Nanobody mutations against a DUF4189 protein

The target is a DUF4189 domain-containing protein from Notoacmeibacter sp. The site considered here is a mostly helical surface with adjoining loop residues.

Target sequence: MKTGLLKSAFVCCMLATGLAGITPAFAQDYYGAIAYSPERGAWGWAKDYQSQDEAEDRAMEECEQRSDGTECRVATWFRNGCGSLASGPNGWGADWGNSDWEAATKAMERCSEHSKDCKVKEKICVQQ

Starting nanobody: EVQLVESGGGLVQAGGSLRLSCVASGITLENNFLAWYRQPPGNERDWVATIKGDTATYADSVKGRFTVSRDNAKNTLYLQMNSLEPEDTATYYCWDLNSNIWGQGTLVTVSS

Folding the sequences together gives this model.
């Protein structure tokens, strides 16, 4: 083992537990995304991915399936948080936050800059 | 215990006015990001207005009719609602972002 074996209670656990075996418990990042097609009014989402790219790709794939493959774009992505999409007849908005209602409030604020009659279409949070 | 308590709802005729209050206990509302939401019967909660610092933002459907304000001495958030329409009928909720706490709501009914 290691020199820490003599004082092993501390070092071994660092691996292990800490080190080893045990890596110290630490926050794992979780990613999500929402993709939106304004032309088709379709959207897709993903959550609980280990990278932004994977989350965005999955959200785009779902949006494209629902829009027949046209005019999707990533509307927002988020890490260890929540995302939301809002839309109205003449515009849309998306944003993220530390809670679903923060994300939804900010998405509505963005949508309201461009459209009347905005509604929340989606709120999604990753796990923690 | 942290609480938000809405009051001031009731029955009012179209064209009328109401002022809603949201009193906080267990937290201080000063400098907080605060919002009003409403839930029409059979529908989801809709954003009405937000206030942060001196800046207020409103949903398009209420601009010019509703005003949000805060009285820090009373630890109270207000919503002044003028020119009420039947479509304003809903349960109104206050929300504090900083604590992520909702009130229990106050019912507003606007008759034609």
């Amino acid at each position: 083992m290691k020199t820490g074996l003599l004082k092993s209670a501390f070092v071994c656990c660092m691996l292990a537990t800490g080190l080893a075996g045990i890596t110290p418990a630490f926050a794992q990042d979780y990613y999500g995304a929402i993709a939106y097609s304004p032309e088709r009014g379709a959207w897709g989402w993903a959550k609980d991915y280990q990278s932004q790219d994977e989350a965005e790709d999955r959200a785009m794939e779902e949006c494209e399936q629902r829009s027949d493959g046209t005019e999707c774009r990533v509307a927002t992505w988020f890490r260890n948080g929540c995302g939301s999409l809002a839309s109205g007849p003449n515009g849309w908005g998306a944003d993220w936050g530390n809670s679903d209602w923060e994300a939804a409030t900010k998405a509505m604020e963005r949508c309201s800059e461009h459209s009347k009659d905005c509604k929340v279409k989606e709120k999604i949070c990753v796990q923690q | 215990e942290v609480q938000l308590v809405e009051s001031g709802g009731g029955l009012v005729q179209a064209g009328g006015s109401l002022r809603l209050s949201c009193v906080a206990s267990g937290i201080t509302l000063e400098n907080n990001f605060l919002a009003w939401y409403r839930q029409p019967p059979g529908n989801e909660r809709d954003w009405v207005a937000t206030i942060k610092g001196d800046t207020a933002t409103y949903a398009d459907s209420v601009k010019g009719r509703f005003t949000v304000s805060r009285d820090n001495a009373k630890n109270t958030l207000y919503l002044q609602m003028n020119s009420l329409e039947p479509e304003d009928t809903a349960t109104y909720y206050c929300w504090d972002l900083n604590s992520n706490i909702w009130g229990q709501g106050t019912l507003v009914t606007v008759s034609s």

Numbering is sequential along each chain, not by an antibody scheme. The target's site comprises helical Trp101, Glu102, Thr105, Lys106, Met108, Glu109 and Ser112, with Ser99 and Lys116 in loops. All structures, and all verdicts on whether binding rises, falls or holds, are computed rather than measured. Each mutant is made from the current lead, the best nanobody so far.

1. Problem: In CDR2, Thr57 only grazes target Glu109. What does p.Thr57Val do? Solution: The mutant is less likely to bind, by the model, and the starting design stays. No reliable pose emerges. Valine has a methyl where threonine has a hydroxyl, which may be less welcome beside a carboxylate.

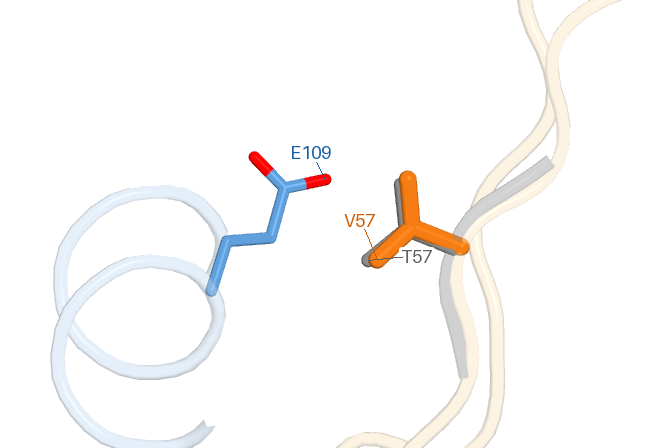
p.Thr57Val overlaid on the earlier pose, with the old side chain gray, the new one orange and target Glu109 blue. Only one of the repeated predictions is pictured each time, with dashes for its possible hydrogen bonds; the discussion ignores those that don't recur across predictions.

2. Problem: Leu97 in CDR3 rests against target Glu102. How does p.Leu97Trp fare? Solution: It brings a predicted loss and is dropped. The model cannot place this mutant confidently; perhaps a bulky indole fits poorly beside the charged glutamate.

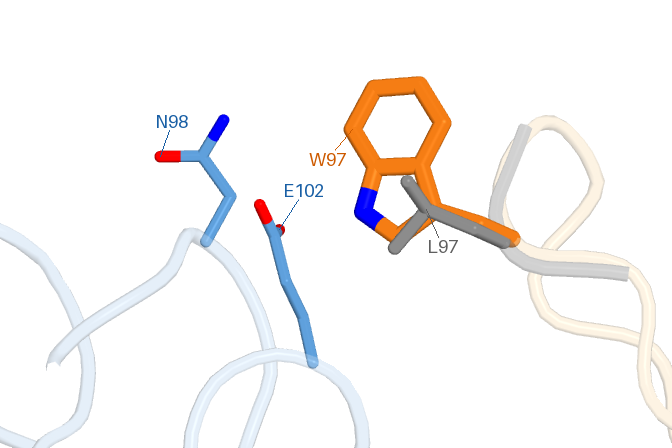
p.Leu97Trp on the earlier pose, with target Asn98 and Glu102.

3. Problem: What if the same leucine, lying against target Glu102, undergoes p.Leu97Asn? Solution: The predicted gain is large, and this mutant becomes the current lead. Asn97 still meets Glu102, while binder Phe33 gains contact with target Lys106. A compact polar amide probably suits the acidic neighbour better than a hydrocarbon does.

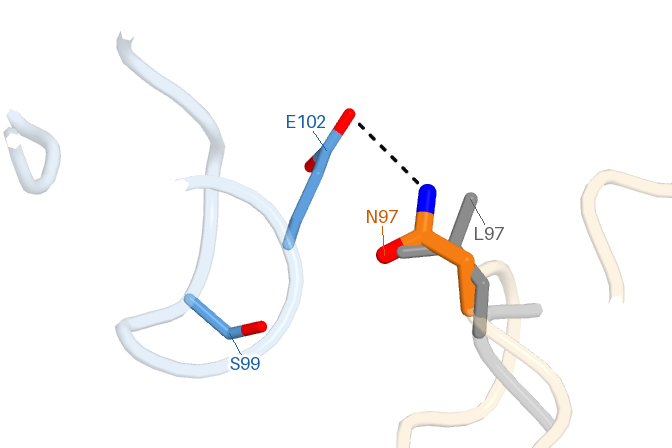
p.Leu97Asn beside target Ser99 and Glu102.

4. Problem: In the current lead, Thr57 hydrogen-bonds to target Glu109, while Asn98 in CDR3 has no consistent partner. What follows from p.Thr57Val with p.Asn98Gln? Solution: Binding becomes far less likely, by the model, and neither mutation is kept. There is no dependable pose to inspect. Valine cannot make the side-chain hydrogen bond, but this pair alone cannot show which mutation is responsible.

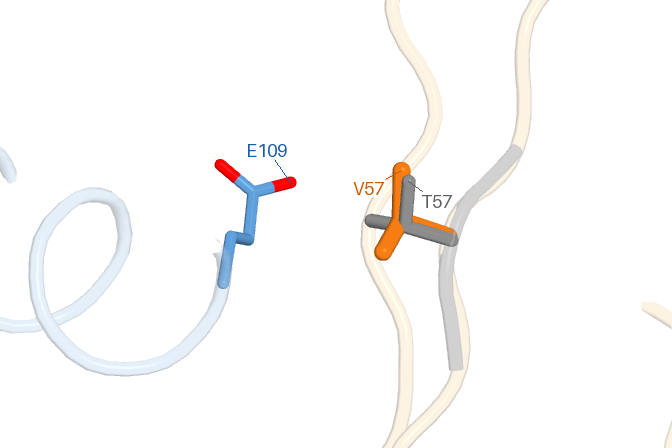
p.Thr57Val superimposed on the earlier pose, near target Glu109.

5. Problem: With Thr57 still hydrogen-bonded to target Glu109, what does p.Thr57Val do by itself? Solution: A large predicted loss results, leaving the current lead in place. Again the placement is uncertain. Valine is thus damaging without any change at position 98, plausibly because it removes a polar group from beside the glutamate.

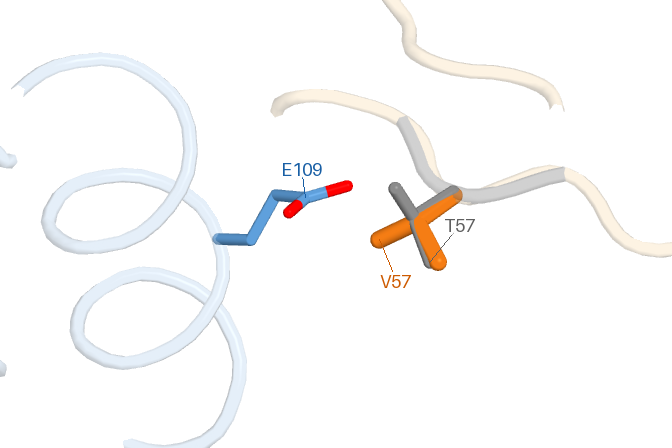
p.Thr57Val and target Glu109, shown in the earlier pose.

6. Problem: Lys52 in CDR2 forms a salt bridge with target Glu109, and Trp95 in CDR3 lies against target Trp101, Glu102 and Thr105. What is the effect of p.Lys52Gln plus p.Trp95Phe? Solution: The model rates this mutant far less likely to bind, so it is set aside. It has no trustworthy pose. Glutamine removes the charge and phenylalanine offers a smaller ring surface; either or both could matter.

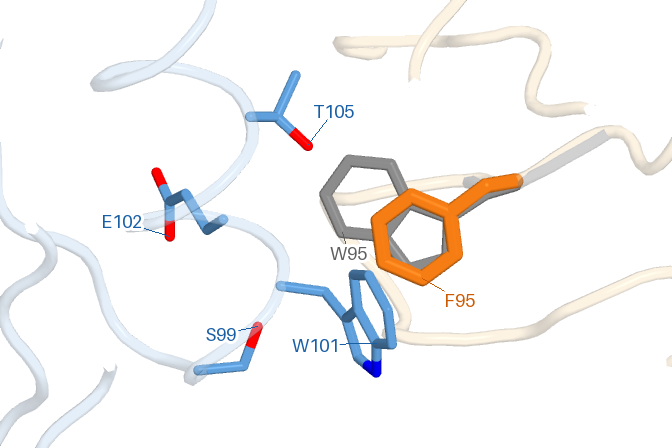
p.Trp95Phe on the earlier pose, among target Ser99, Trp101, Glu102 and Thr105.

7. Problem: Lys52 pairs with the negative charge of target Glu109. How does p.Lys52Tyr compare? Solution: The current lead stands, as the predicted loss is large. No convincing complex is found. Tyrosine cannot form a salt bridge, and its rigid ring may also fit poorly where a flexible chain lay.

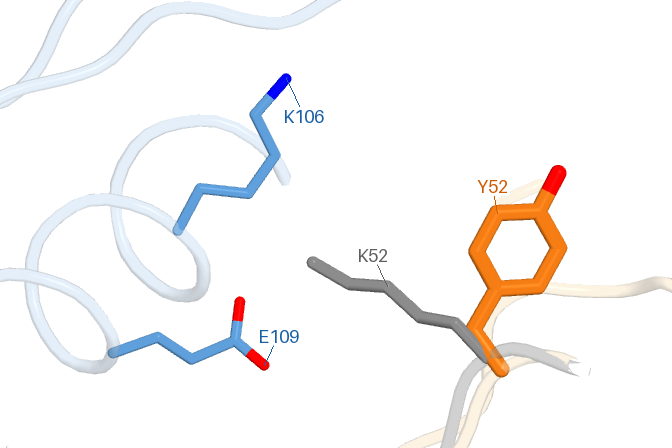
p.Lys52Tyr overlaid on the earlier pose, with target Lys106 and Glu109.

8. Problem: Thr50 in CDR2 touches and hydrogen-bonds to target Glu109, and binder Asn97 contacts target Glu102. What comes of p.Thr50Ile with p.Asn97Leu? Solution: This pair gives a predicted loss and is not retained. The nanobody adopts a different pose, with Ile50 against target Trp101 and Met108, and Leu97 against target Val120 and Lys123. The two hydrophobic side chains may favor less polar partners, though their effects are not separated here.

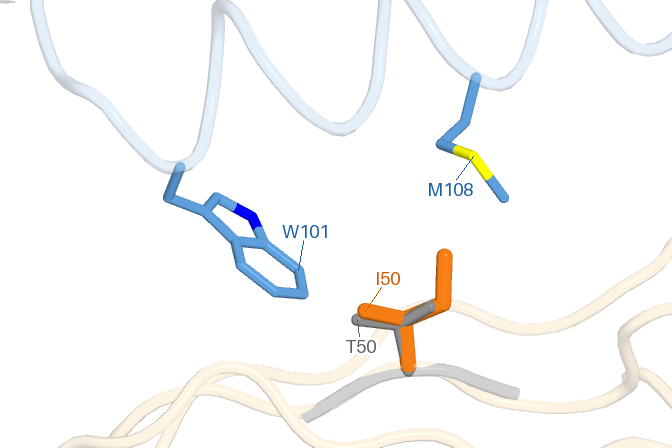
p.Thr50Ile with target Trp101 and Met108, the old binder overlaid on the new pose.

9. Problem: Phe33 in CDR1 covers target Glu102, Thr105 and Lys106, while binder Trp95 covers target Trp101, Glu102 and Thr105. What happens with p.Phe33Asn and p.Trp95Asn? Solution: By the model, the mutant is much less likely to bind, and both rings stay. Its position on the target is unresolved. Two small amides probably cannot replace the broad aromatic surface laid along the helix.

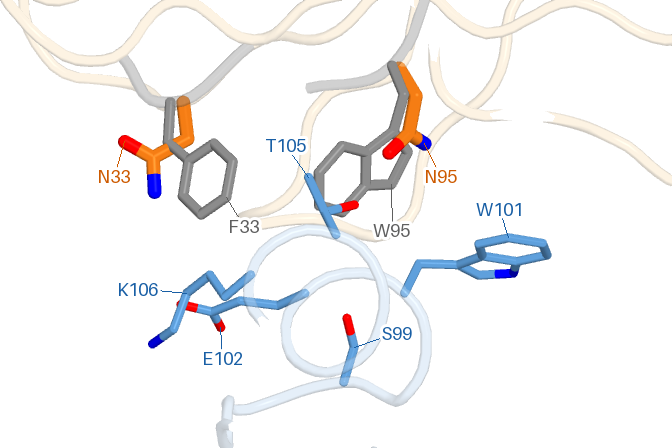
p.Phe33Asn and p.Trp95Asn on the earlier pose, with target Ser99, Trp101, Glu102, Thr105 and Lys106.

10. Problem: Binder Lys52 makes its salt bridge to target Glu109, and binder Asn97 leans on target Glu102. What do p.Lys52Arg and p.Asn97Ala do together? Solution: The mutant is more likely to bind, by the model, and both mutations pass into the current lead. Arg52 keeps the salt bridge, and Ala97 has no persistent target contact. Binder Thr57 now rests against Glu109 without its hydrogen bond. Arginine's broad guanidinium group may engage the carboxylate better, or alanine may be easier to accommodate, but neither can be credited alone.

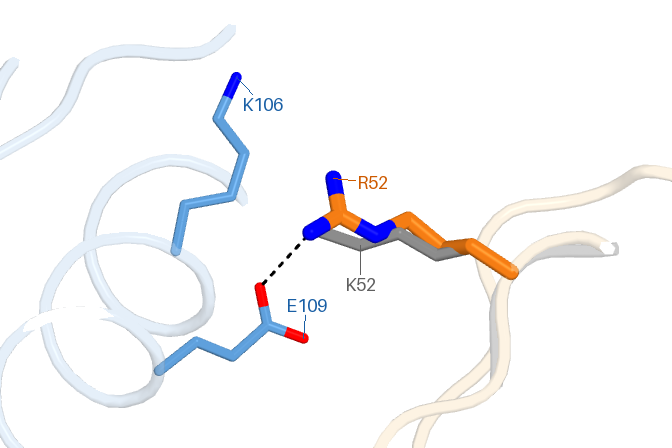
p.Lys52Arg beside target Lys106 and Glu109.

11. Problem: Thr57 now sits against target Glu109. What is expected of p.Thr57Ser? Solution: Predicted binding is essentially unchanged, and the current lead keeps threonine. Ser57 makes the same contact. Taken with the valine mutants, this suggests that threonine's hydroxyl matters more than its methyl, even without a steady hydrogen bond to the target.

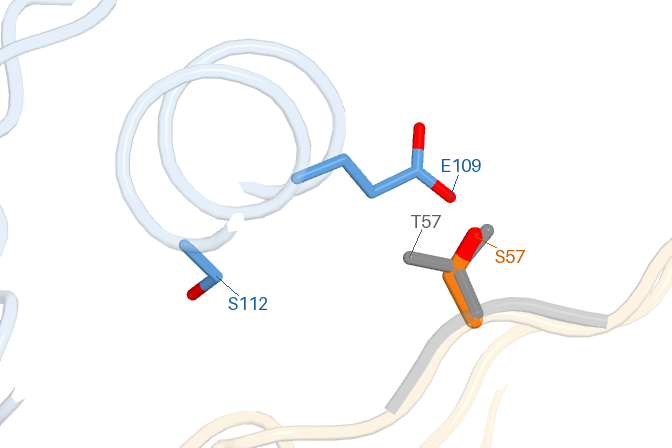
p.Thr57Ser with target Glu109 and Ser112.

12. Problem: The ring of Phe33 spans target Glu102, Thr105 and Lys106. Where does p.Phe33Thr leave the design? Solution: It suffers a large predicted loss, so phenylalanine remains. Thr33 makes no lasting contact, although binder Thr57 regains its hydrogen bond to target Glu109. The short side chain apparently cannot reach the helix, and the recovered bond does not compensate.

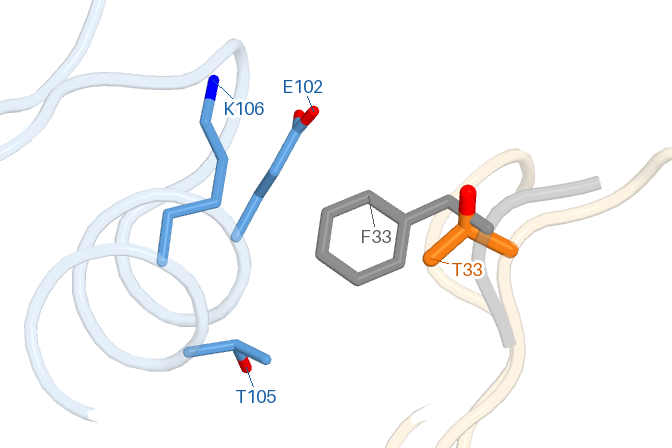
p.Phe33Thr with target Glu102, Thr105 and Lys106.

13. Problem: Tyr58 in CDR2 just brushes target Ser112, whereas binder Trp95 presses on target Trp101, Glu102 and Thr105. How does p.Tyr58Ser with p.Trp95Gln turn out? Solution: The model makes binding far less likely, and the pair is discarded. It offers no firm placement. Given the tryptophan's wider contacts, its removal is the likelier cause, but a role for Tyr58 cannot be excluded.

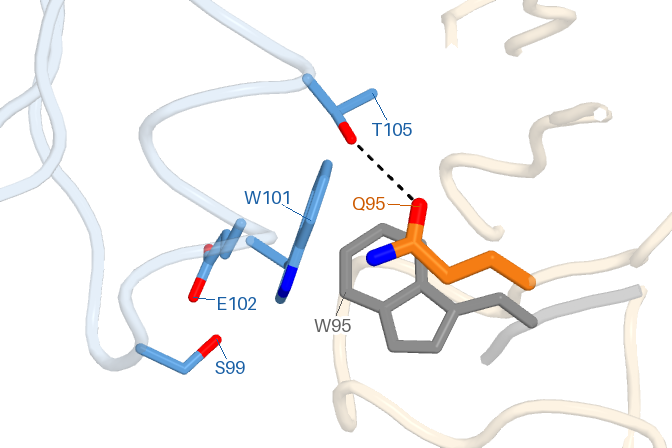
p.Trp95Gln among target Ser99, Trp101, Glu102 and Thr105.

14. Problem: Binder Phe33 contacts target Glu102, Thr105 and Lys106, and binder Tyr58 skims target Ser112. What results from p.Phe33Asp plus p.Tyr58His? Solution: There is a large predicted loss, and the current lead is unchanged. Neither new residue holds a contact with the target. Aspartate gives up the ring and brings negative charge toward Glu102, a plausible explanation, although the histidine's share is unknown.

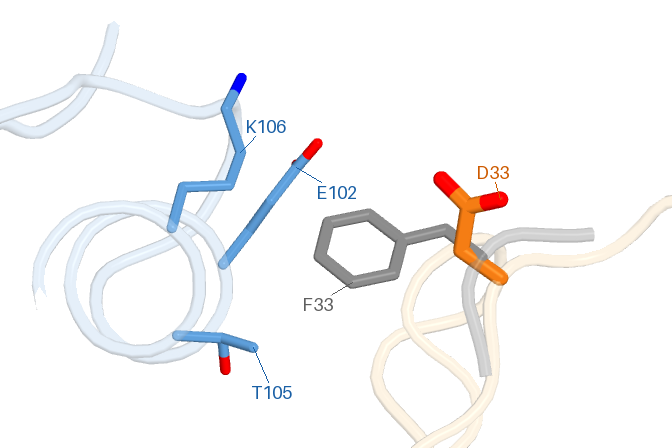
p.Phe33Asp shown with target Glu102, Thr105 and Lys106.

15. Problem: Thr57 lies against target Glu109. How does the model judge p.Thr57Asp? Solution: It finds the mutant far less likely to bind, and threonine is retained. No pose is well supported. Repulsion between neighbouring carboxylates is the probable reason, suggesting that polarity alone is not enough here.

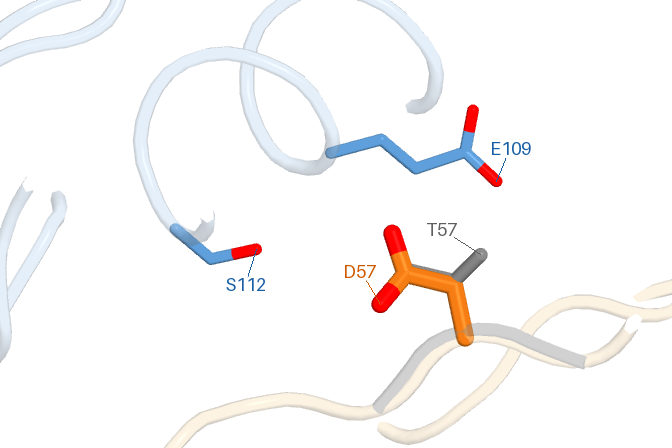
p.Thr57Asp on the earlier pose, near target Glu109 and Ser112.

16. Problem: Arg52 forms a salt bridge with target Glu109. What does p.Arg52His change? Solution: The predicted loss is large, so arginine stays. The complex cannot be modelled with confidence. Histidine is shorter and mostly uncharged at neutral pH; together with the tyrosine result, this points to a need for a long, positive side chain.

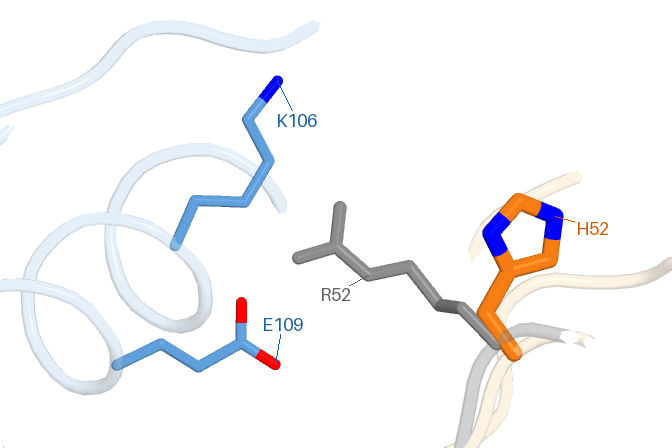
p.Arg52His superimposed on the earlier pose, with target Lys106 and Glu109.

17. Problem: Binder Thr57 touches target Glu109, and binder Trp95 meets target Trp101, Glu102 and Thr105. What is the verdict on p.Thr57Asn with p.Trp95Leu? Solution: Binding is less likely, by the model, and neither mutation is adopted. Asn57 touches and hydrogen-bonds to Glu109, but Leu95 reaches only Trp101, with which binder Arg45 loses contact. Binder Phe33 and Trp47 gain contacts with target Glu109 and Ser112 respectively, while binder Arg52 comes close to the like charge of target Lys106. Thinner packing around Trp101 and that repulsion may outweigh the additions.

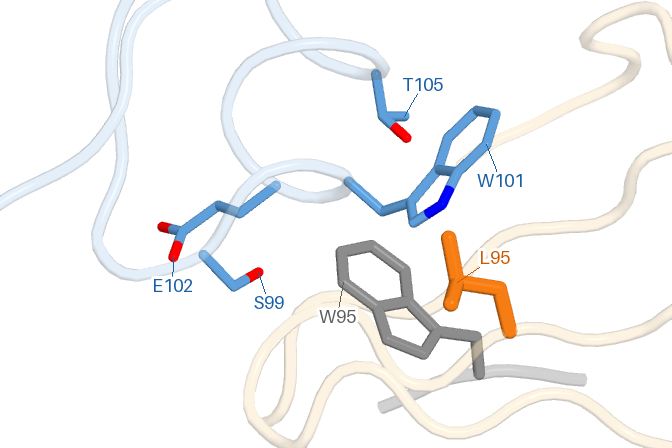
p.Trp95Leu with target Ser99, Trp101, Glu102 and Thr105.

The best design overall is mutant 10, which differs from the start by p.Lys52Arg and p.Leu97Ala. By the model it is far more likely to bind than the starting nanobody, and its interface is predicted with confidence.

Final sequence: EVQLVESGGGLVQAGGSLRLSCVASGITLENNFLAWYRQPPGNERDWVATIRGDTATYADSVKGRFTVSRDNAKNTLYLQMNSLEPEDTATYYCWDANSNIWGQGTLVTVSS

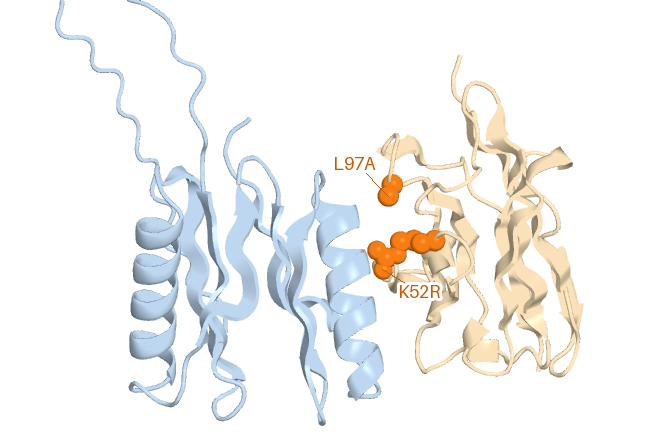
The whole final complex, with the target pale blue, the binder pale orange and the side chains that differ from the start as orange spheres.

The predictions favor a binder that lays large aromatic side chains along the target's helix: Phe33 over target Glu102, Thr105 and Lys106, and Trp95 over target Trp101, Glu102 and Thr105. Framework residues, untested by mutation, extend that surface. Binder Tyr37, Arg45 and Trp102 gather around target Trp101, with Tyr37 also hydrogen-bonding to target Thr105. Binder Trp47 meets target Met108 and Glu109, and binder Asp60 touches target Lys116.

Around target Glu109, the model prefers a long, positive side chain at binder position 52, arginine or lysine, and a small hydroxyl-bearing one at 57, threonine or serine. Binder Thr50 adds a hydrogen bond there, though its contribution is never isolated. Near target Glu102, binder position 97 does best with something compact: asparagine, or alanine in the company of Arg52. The changes to avoid, on these predictions, are shrinking the aromatics at 33 and 95 (the latter tested only in double mutants), removing the charge at 52, placing valine or aspartate at 57, and putting a bulky hydrophobic residue at 97.